Client: The site pairs exposed hydrophobic side chains with charged neighbours, so a binder has to cover a greasy patch while accommodating its polar surroundings. It lies on the phosphatase domain of human dual specificity protein phosphatase 9.

The target sequence is: FPVQILPNLYLGSARDSANLESLAKLGIRYILNVTPNLPNFFEKNGDFHYKQIPISDHWSQNLSRFFPEAIEFIDEALSQNCGVLVHCLAGVSRSVTVTVAYLMQKLHLSLNDAYDLVKRKKSNISPNFNFMGQLLDFERSLRL

The starting minibinder, 63 residues long, is: SWSPRRRAQFAELVRQVLTVRRIFLDALAELPGDGEEARRQRARYKAQFARFVARQVARFRNQ

The predicted pose of the binder on its target:
């Protein structure tokens, strides 16, 4: 089941993104898919806005180059008073990384504080340390 | 023999490693089970953290 991080901001798995009942219940109309090859299950029916960030959960991947467009997509959803689901396969690494980046920029939180906010809402997270290195670089760019 | 700037770069390296180490230990504590798969998962996570530290040290050396 998607986990609420902020009002209208949800974190979840691929299974969550395939569950139309849950998406409708939470008012989710925006889906940020942080995987290279998982489908956007309801893209064709036109009821959902999709963005796909084609990044695998791997040491060599550069996820931070997508932070600006991911943040813009989340902001668009929230400006429309719509729910946004940020998901990857298991909802523990890629989607967590993007969510932490959003919190850092939007709420002016350090990496530690943004991570702790997510951890309090979803205890089962295990982000990739290559992505943690990218979040450290992002923190410096935001002058946090 | 280090300049003040170089000492600050080293202090930042230490801060970054300790920050990620805290996240690593927290995530490691949440990994379930005591079986062979759980052991493999913990070993992979430890190796990832070691690789991160090595990468940060290399970046510092190349500054």
């Amino acid at each position: 089941f998607p986990v609420q991080i902020l009002p209208n901001l949800y974190l979840g798995s691929a299974r969550d993104s395939a569950n139309l009942e849950s998406l409708a219940k939470l008012g989710i109309r925006y889906i940020l898919n942080v995987t290279p090859n998982l489908p956007n299950f309801f893209e064709k029916n036109g009821d959902f806005h999709y963005k796909q960030i084609p990044i695998s959960d791997h040491w060599s991947q550069n996820l931070s180059r997508f932070f600006p467009e991911a943040i813009e997509f989340i902001d668009e959803a929230l400006s429309q008073n719509c729910g946004v689901l940020v998901h990857c396969l298991a909802g523990v690494s890629r989607s967590v990384t993007v969510t932490v980046a959003y919190l850092m920029q939007k709420l002016h939180l350090s990496l530690n504080d943004a991570y702790d906010l997510v951890k309090r809402k979803k205890s089962n997270i295990s982000p990739n340390f290559n992505f943690m290195g990218q979040l450290l670089d992002f923190e410096r760019s935001l002058r946090l | 023999s280090w300049s003040p700037r170089r000492r600050a770069q080293f202090a930042e390296l230490v801060r970054q490693v300790l920050t990620v180490r805290r996240i690593f230990l927290d995530a490691l504590a949440e990994l379930p089970g005591d079986g062979e798969e759980a052991r493999r998962q913990r070993a992979r996570y430890k190796a990832q953290f070691a690789r991160f530290v090595a990468r940060q040290v290399a970046r510092f050396r190349n500054q």

Consultant: Every structure and outcome here comes from comparing computed models, not from measurement. Two binder helices cover the target's F129, M132 and L136, with salt bridges nearby. Each mutant is built on the running best and compared with it.

Client: What does the binder substitution F52->Y do to binding?

Consultant: Decline, as predicted. In helix 2, F52 rests against target F129, G133 and L136, whereas tyrosine keeps only F129. Binder V20 also loses target M132 and L136. The added hydroxyl probably suits this nonpolar spot poorly.

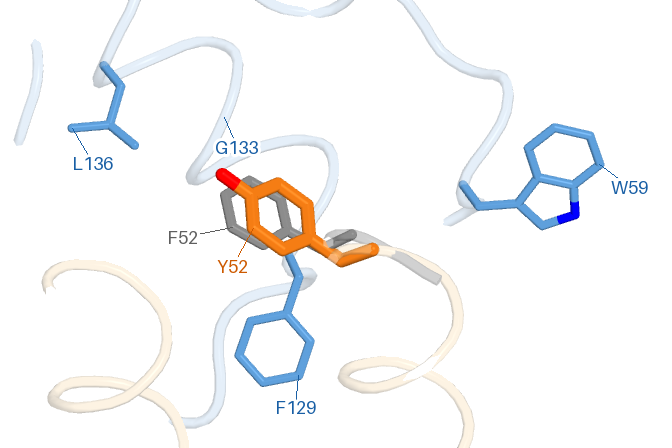
F52->Y, with the old side chain gray, the new one orange, and target W59, F129, G133 and L136 blue. Dashes in these pictures mark polar contacts in a single prediction; the text follows the consensus of the predictions, so the two can differ.

Client: Does I23->W with F49->M make the association less stable?

Consultant: Yes, much less stable in the model. In helix 1, W23 keeps isoleucine's contacts with target Y115 and M132 and adds L111, while M49 still meets target F129. However, binder V20 loses target M132 and L136. The bulky indole may crowd its neighbours, though either substitution could be responsible.

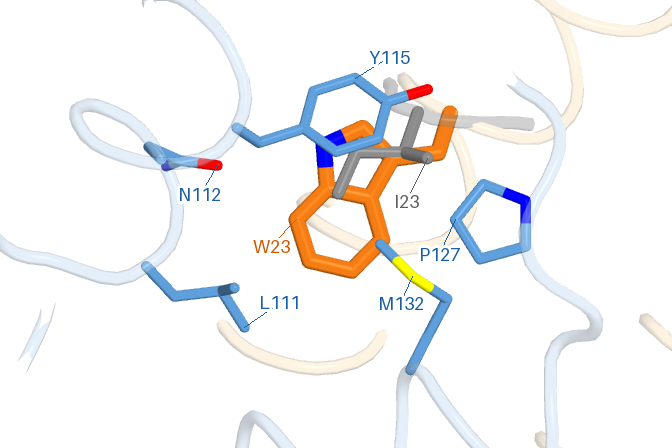
I23->W beside target L111, Y115 and M132.

Client: Is the mutant with R15->M and Y45->R a stronger binder than the running best?

Consultant: No, it is predicted to be weaker. Methionine gives up R15's salt bridge to target E139. R45 hydrogen-bonds to target S126 but lacks tyrosine's packing against S126 and F129. Either the lost charge pair or the lost ring could matter.

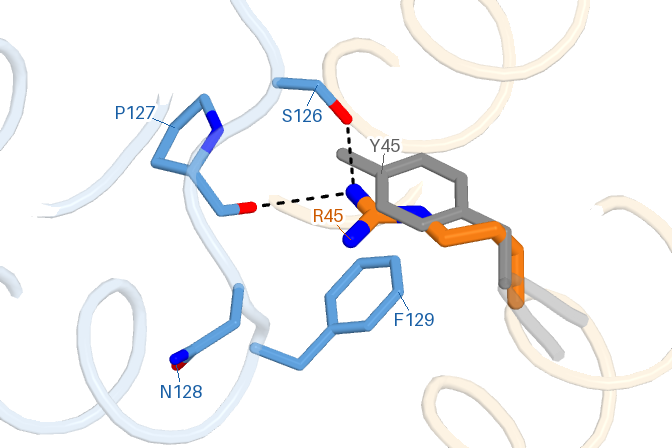
Y45->R beside target S126 and F129.

Client: Does I23->L with R55->D improve binding?

Consultant: No, the prediction is a large regression. Leucine retains the contacts with target Y115 and M132, but aspartate loses R55's packing against target W59 and hydrogen bond to N130, and the binder shifts. The charge reversal is a plausible cause, although this mutant doesn't isolate it.

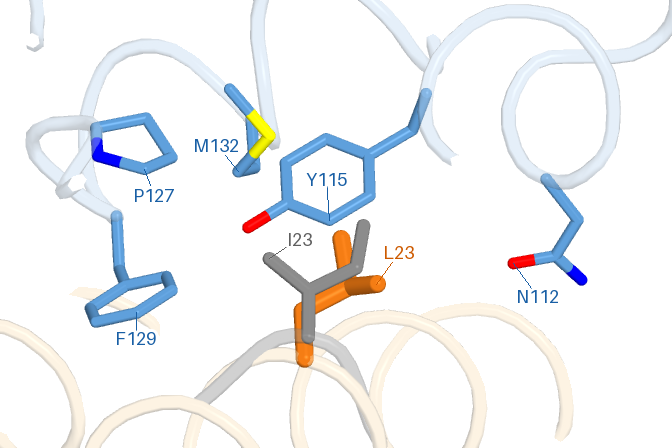
I23->L beside target Y115 and M132.

Client: Would you expect R22->A to destabilise the complex?

Consultant: Yes, destabilisation is expected. From helix 1, R22 hydrogen-bonds to target N112 and pairs with D116. Alanine reaches neither, which suggests that these polar contacts help hold the binder.

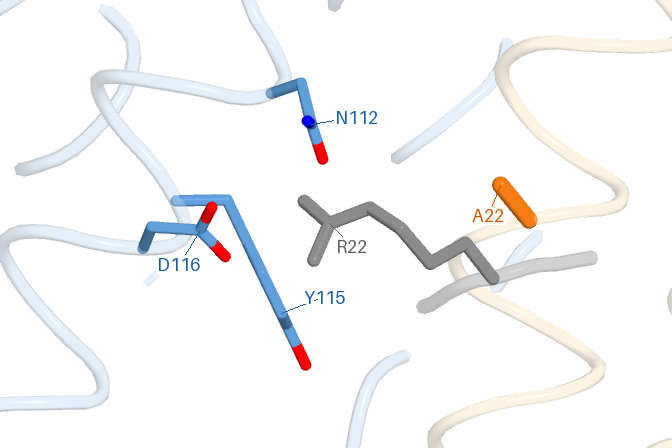
R22->A beside target N112, Y115 and D116.

Client: Any binding benefit from F49->I?

Consultant: None, it's a severe predicted liability. F49 in helix 2 lies against target F129, and with isoleucine the binder cannot be placed reliably. The branched side chain may fit badly or disturb the helix, but there are no dependable new contacts to judge from.

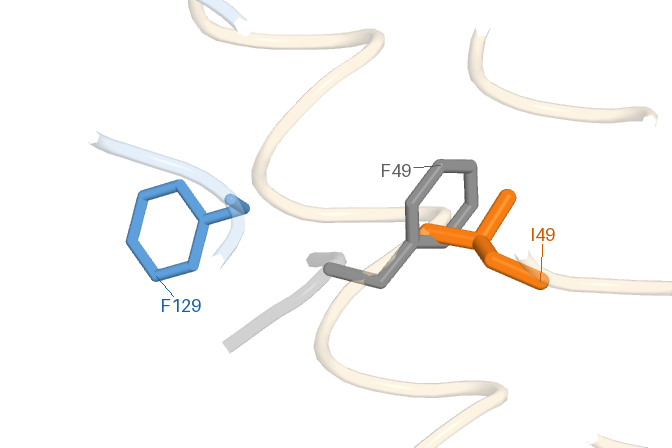
F49->I beside target F129.

Client: Briefly, what is the binding consequence of R22->Y with D26->N?

Consultant: Essentially none is predicted. The salt bridges to target D116 and K119 disappear, but Y22 lies along target N112, Y115 and D116 and hydrogen-bonds to D116, while N26 meets target Y115. These contacts may compensate in a way alanine at 22 cannot. The starting design remains the running best.

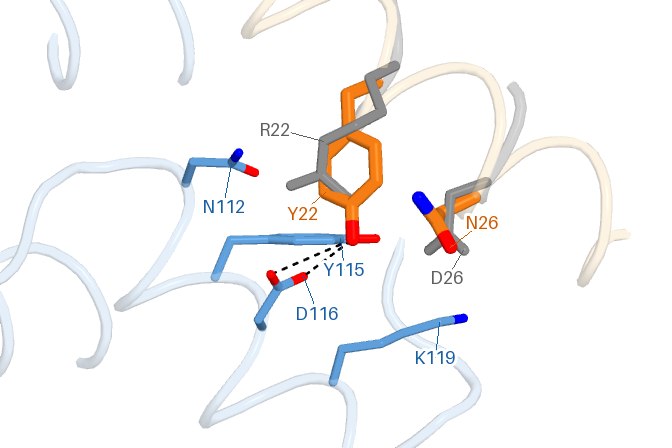
R22->Y and D26->N beside target N112, Y115, D116 and K119.

Client: Does F49->K with R51->A make the association less stable?

Consultant: Yes, the modelled association is less stable. Lysine still touches target F129, presumably through its hydrocarbon stem, while alanine loses R51's contact with target W59. Binder R55 also loses its hydrogen bond to target N130. A charge beside the hydrophobic patch may be costly, but the two effects can't be separated.

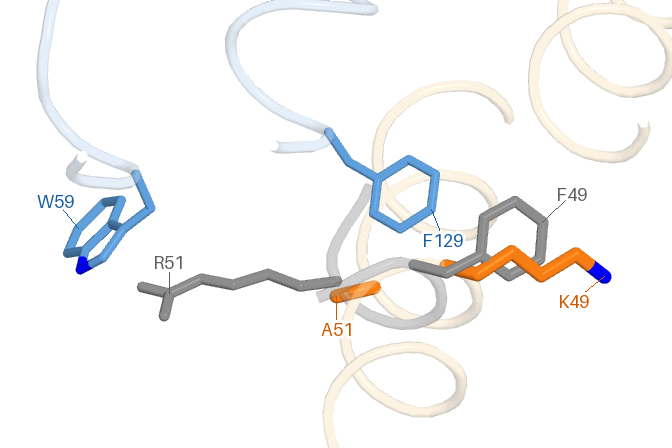
F49->K and R51->A beside target W59 and F129.

Client: Is the mutant with E12->L and F52->L a stronger binder than the running best?

Consultant: Yes, it is predicted to be stronger, and both substitutions carry forward. In helix 1, L12 leans on target R140, which glutamate only grazes. L52 trades target F129 for M132 while keeping G133 and L136. Binder Q16 gains hydrogen bonds to target E139 and the L136 backbone, although contacts with target W59 go. Together the leucines may seat the helices better.

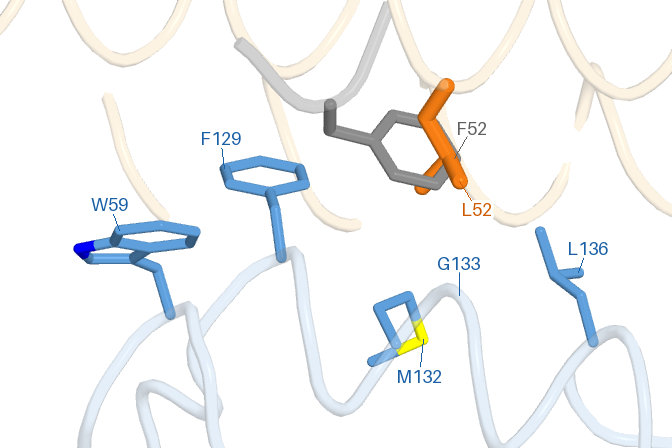
F52->L beside target F129, M132, G133 and L136.

Client: Does T19->L with Q63->R improve binding?

Consultant: No, it is a predicted regression. L19 extends threonine's contacts with target L111 and N112 to Y115 and M132. At the binder's tail, R63 loses glutamine's faint contact with target R140. The binder shifts, and its Q16, R22 and D26 lose hydrogen bonds, so the extra packing may come at their expense.

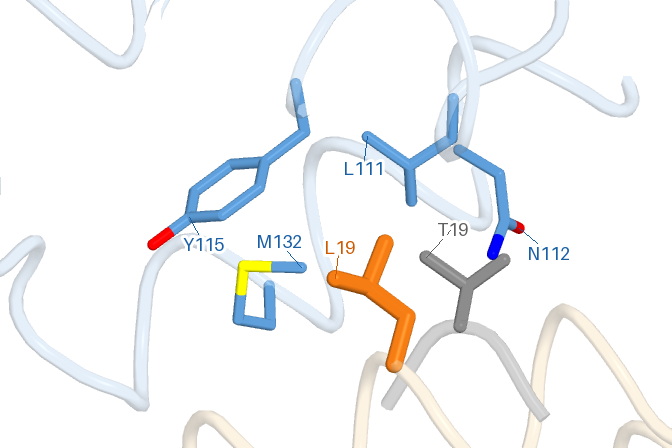
T19->L beside target L111, N112, Y115 and M132.

Client: Would you expect Q48->Y with L52->W to destabilise the complex?

Consultant: Yes, I'd expect severe destabilisation. In the running best, Q48 touches target F129, and L52 fits against target M132, G133 and L136. The mutant has no reliable bound arrangement. Two larger rings may overfill this face of helix 2.

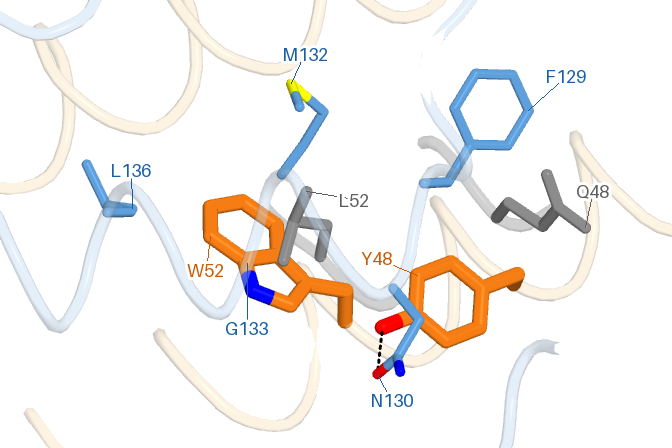
Q48->Y and L52->W beside target F129, M132, G133 and L136.

Client: Any binding benefit from R22->K with F24->E?

Consultant: None, the pair is a major liability in the prediction. R22 engages target N112, Y115 and D116, and F24 meets target F129, but the mutant's placement is uncertain. Lysine preserves the positive charge, so I suspect the carboxylate near target F129 more, without being able to single it out.

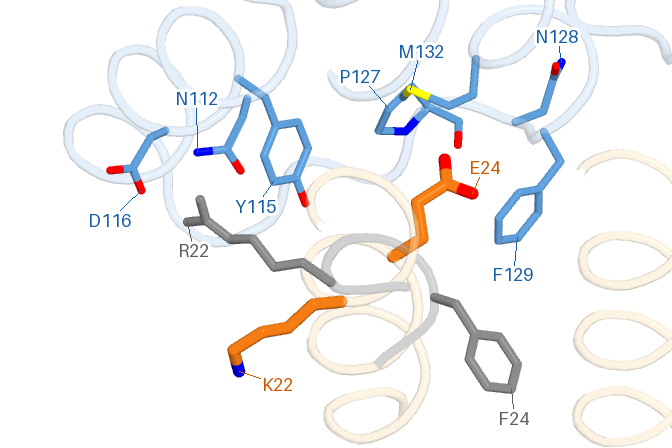
R22->K and F24->E, overlaid on the earlier design's pose, beside target N112, D116 and F129.

Client: How would you sum up the effect of D26->Q on binding?

Consultant: A large predicted improvement, and it carries forward. In helix 1, D26 hydrogen-bonds to target Y115, whereas glutamine only brushes Y115 and K119. The gains appear elsewhere: binder I23 reaches target F129, binder A27 meets target P127, and binder Y45 hydrogen-bonds to target S126. Binder L52 loses target L136, however. A longer, neutral side chain may let the helices settle differently, but its own contacts don't explain the gain.

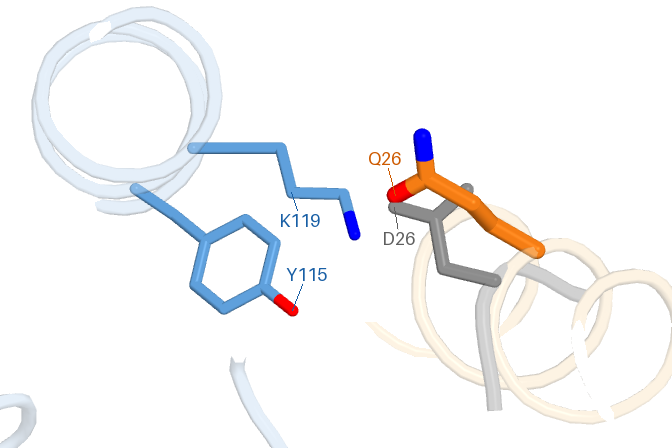
D26->Q beside target Y115 and K119.

Client: Does Q16->W with L52->V make the association less stable?

Consultant: Yes, it is computed to be less stable. Tryptophan keeps Q16's hydrogen bond to target E139, but only packs against L136 and R140, where glutamine makes hydrogen bonds. The shorter V52 loses target M132, and binder R15 loses its salt bridge to target E139. Both the polar network and the packing may suffer.

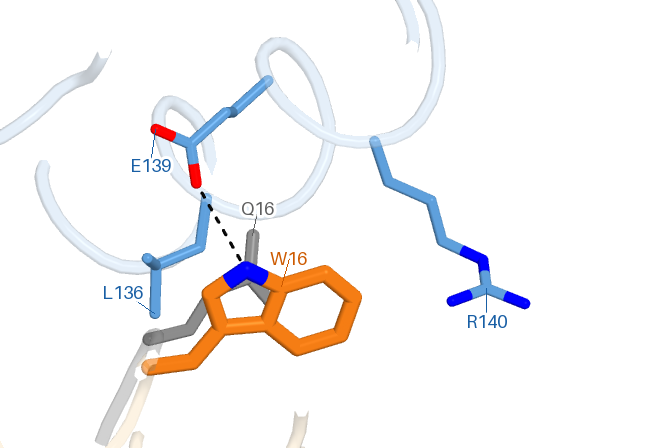
Q16->W beside target L136, E139 and R140.

Client: Is the F24->L mutant a stronger binder than the running best?

Consultant: No, predicted binding is about equivalent, so F24 stays. Leucine covers target F129 as phenylalanine does, and binder L52 regains target L136. Position 24 seems to work with a hydrophobic side chain whether or not it is aromatic.

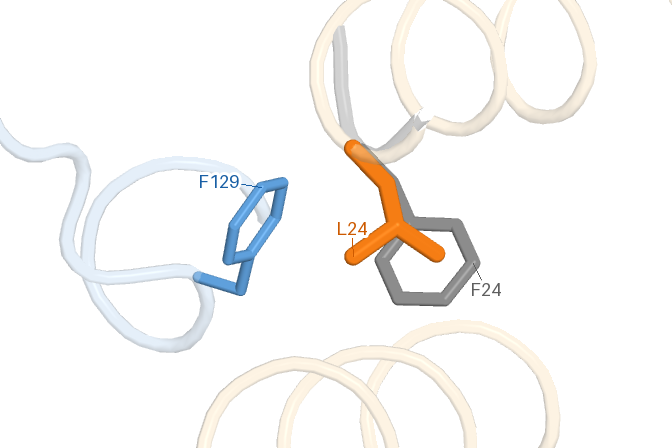
F24->L beside target F129.

Client: Does T19->V improve binding?

Consultant: No, modelled binding is neither better nor worse, so T19 stays. Valine keeps target N112 but loses L111. Binder Q48 gains target N128 and N130, while binder L12, R15 and A27 lose contacts. Valine's similar shape suggests that size matters more here than the hydroxyl.

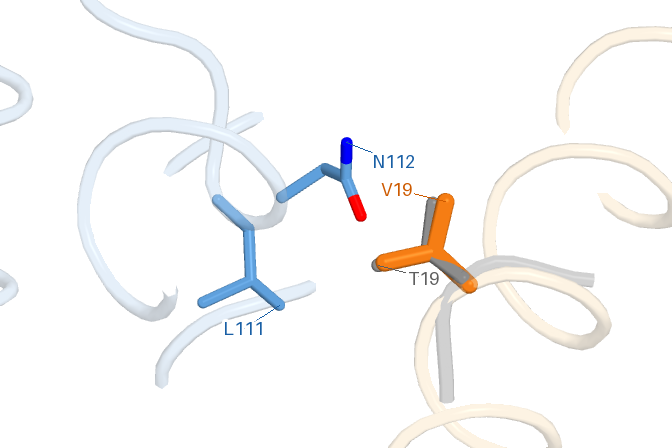
T19->V beside target L111 and N112.

Client: Would you expect Y45->D to destabilise the complex?

Consultant: Yes, the predicted destabilisation is large. From helix 2, Y45 hydrogen-bonds to target S126 and lies against F129. With aspartate, no dependable complex emerges. A short, charged side chain probably cannot replace the ring's reach and nonpolar surface.

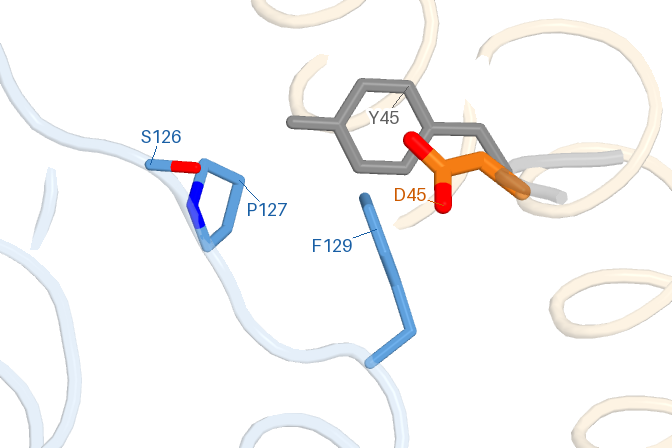
Y45->D, overlaid on the earlier design's pose, beside target S126, P127 and F129.

Client: Which design is best overall?

Consultant: The one carrying E12->L, F52->L and D26->Q. Its interface is confidently modelled, and its predicted binding is far better than the starting design's.

Its sequence is: SWSPRRRAQFALLVRQVLTVRRIFLQALAELPGDGEEARRQRARYKAQFARLVARQVARFRNQ

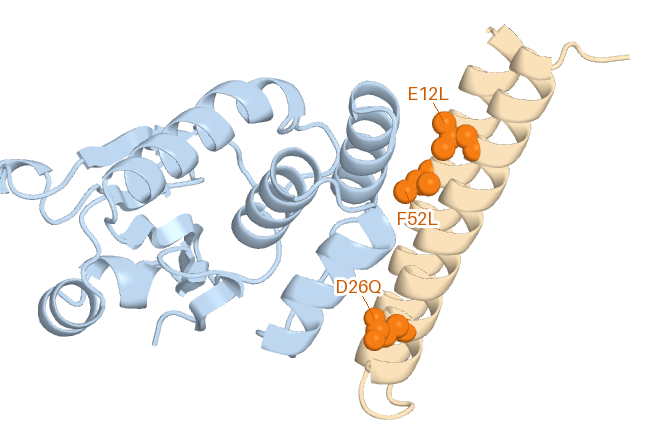
The final complex, with the target pale blue, the binder pale orange, and the side chains from E12->L, F52->L and D26->Q as orange spheres.

Client: So what does this target want from a binder?

Consultant: The predictions favor hydrophobic cover over target F129, M132 and L136, supplied by binder V20, I23, phenylalanine or leucine at 24, Y45 and L52. Leucine at 52 is supported only together with leucine at 12. They also favor keeping binder F49, although it has no steady target contact in the final model.

Around that patch, they favor binder R15 and Q16 facing target E139, a small side chain at 19, one at 22 that reaches target N112 and D116, and glutamine over aspartate at 26.

On the binder, they disfavor tyrosine at 52, isoleucine at 49, alanine at 22 and aspartate at 45. Less certainly, since the evidence comes from paired substitutions, they also argue against extra bulk at 16, 19, 23, 48 or 52, and against new charges beside target F129.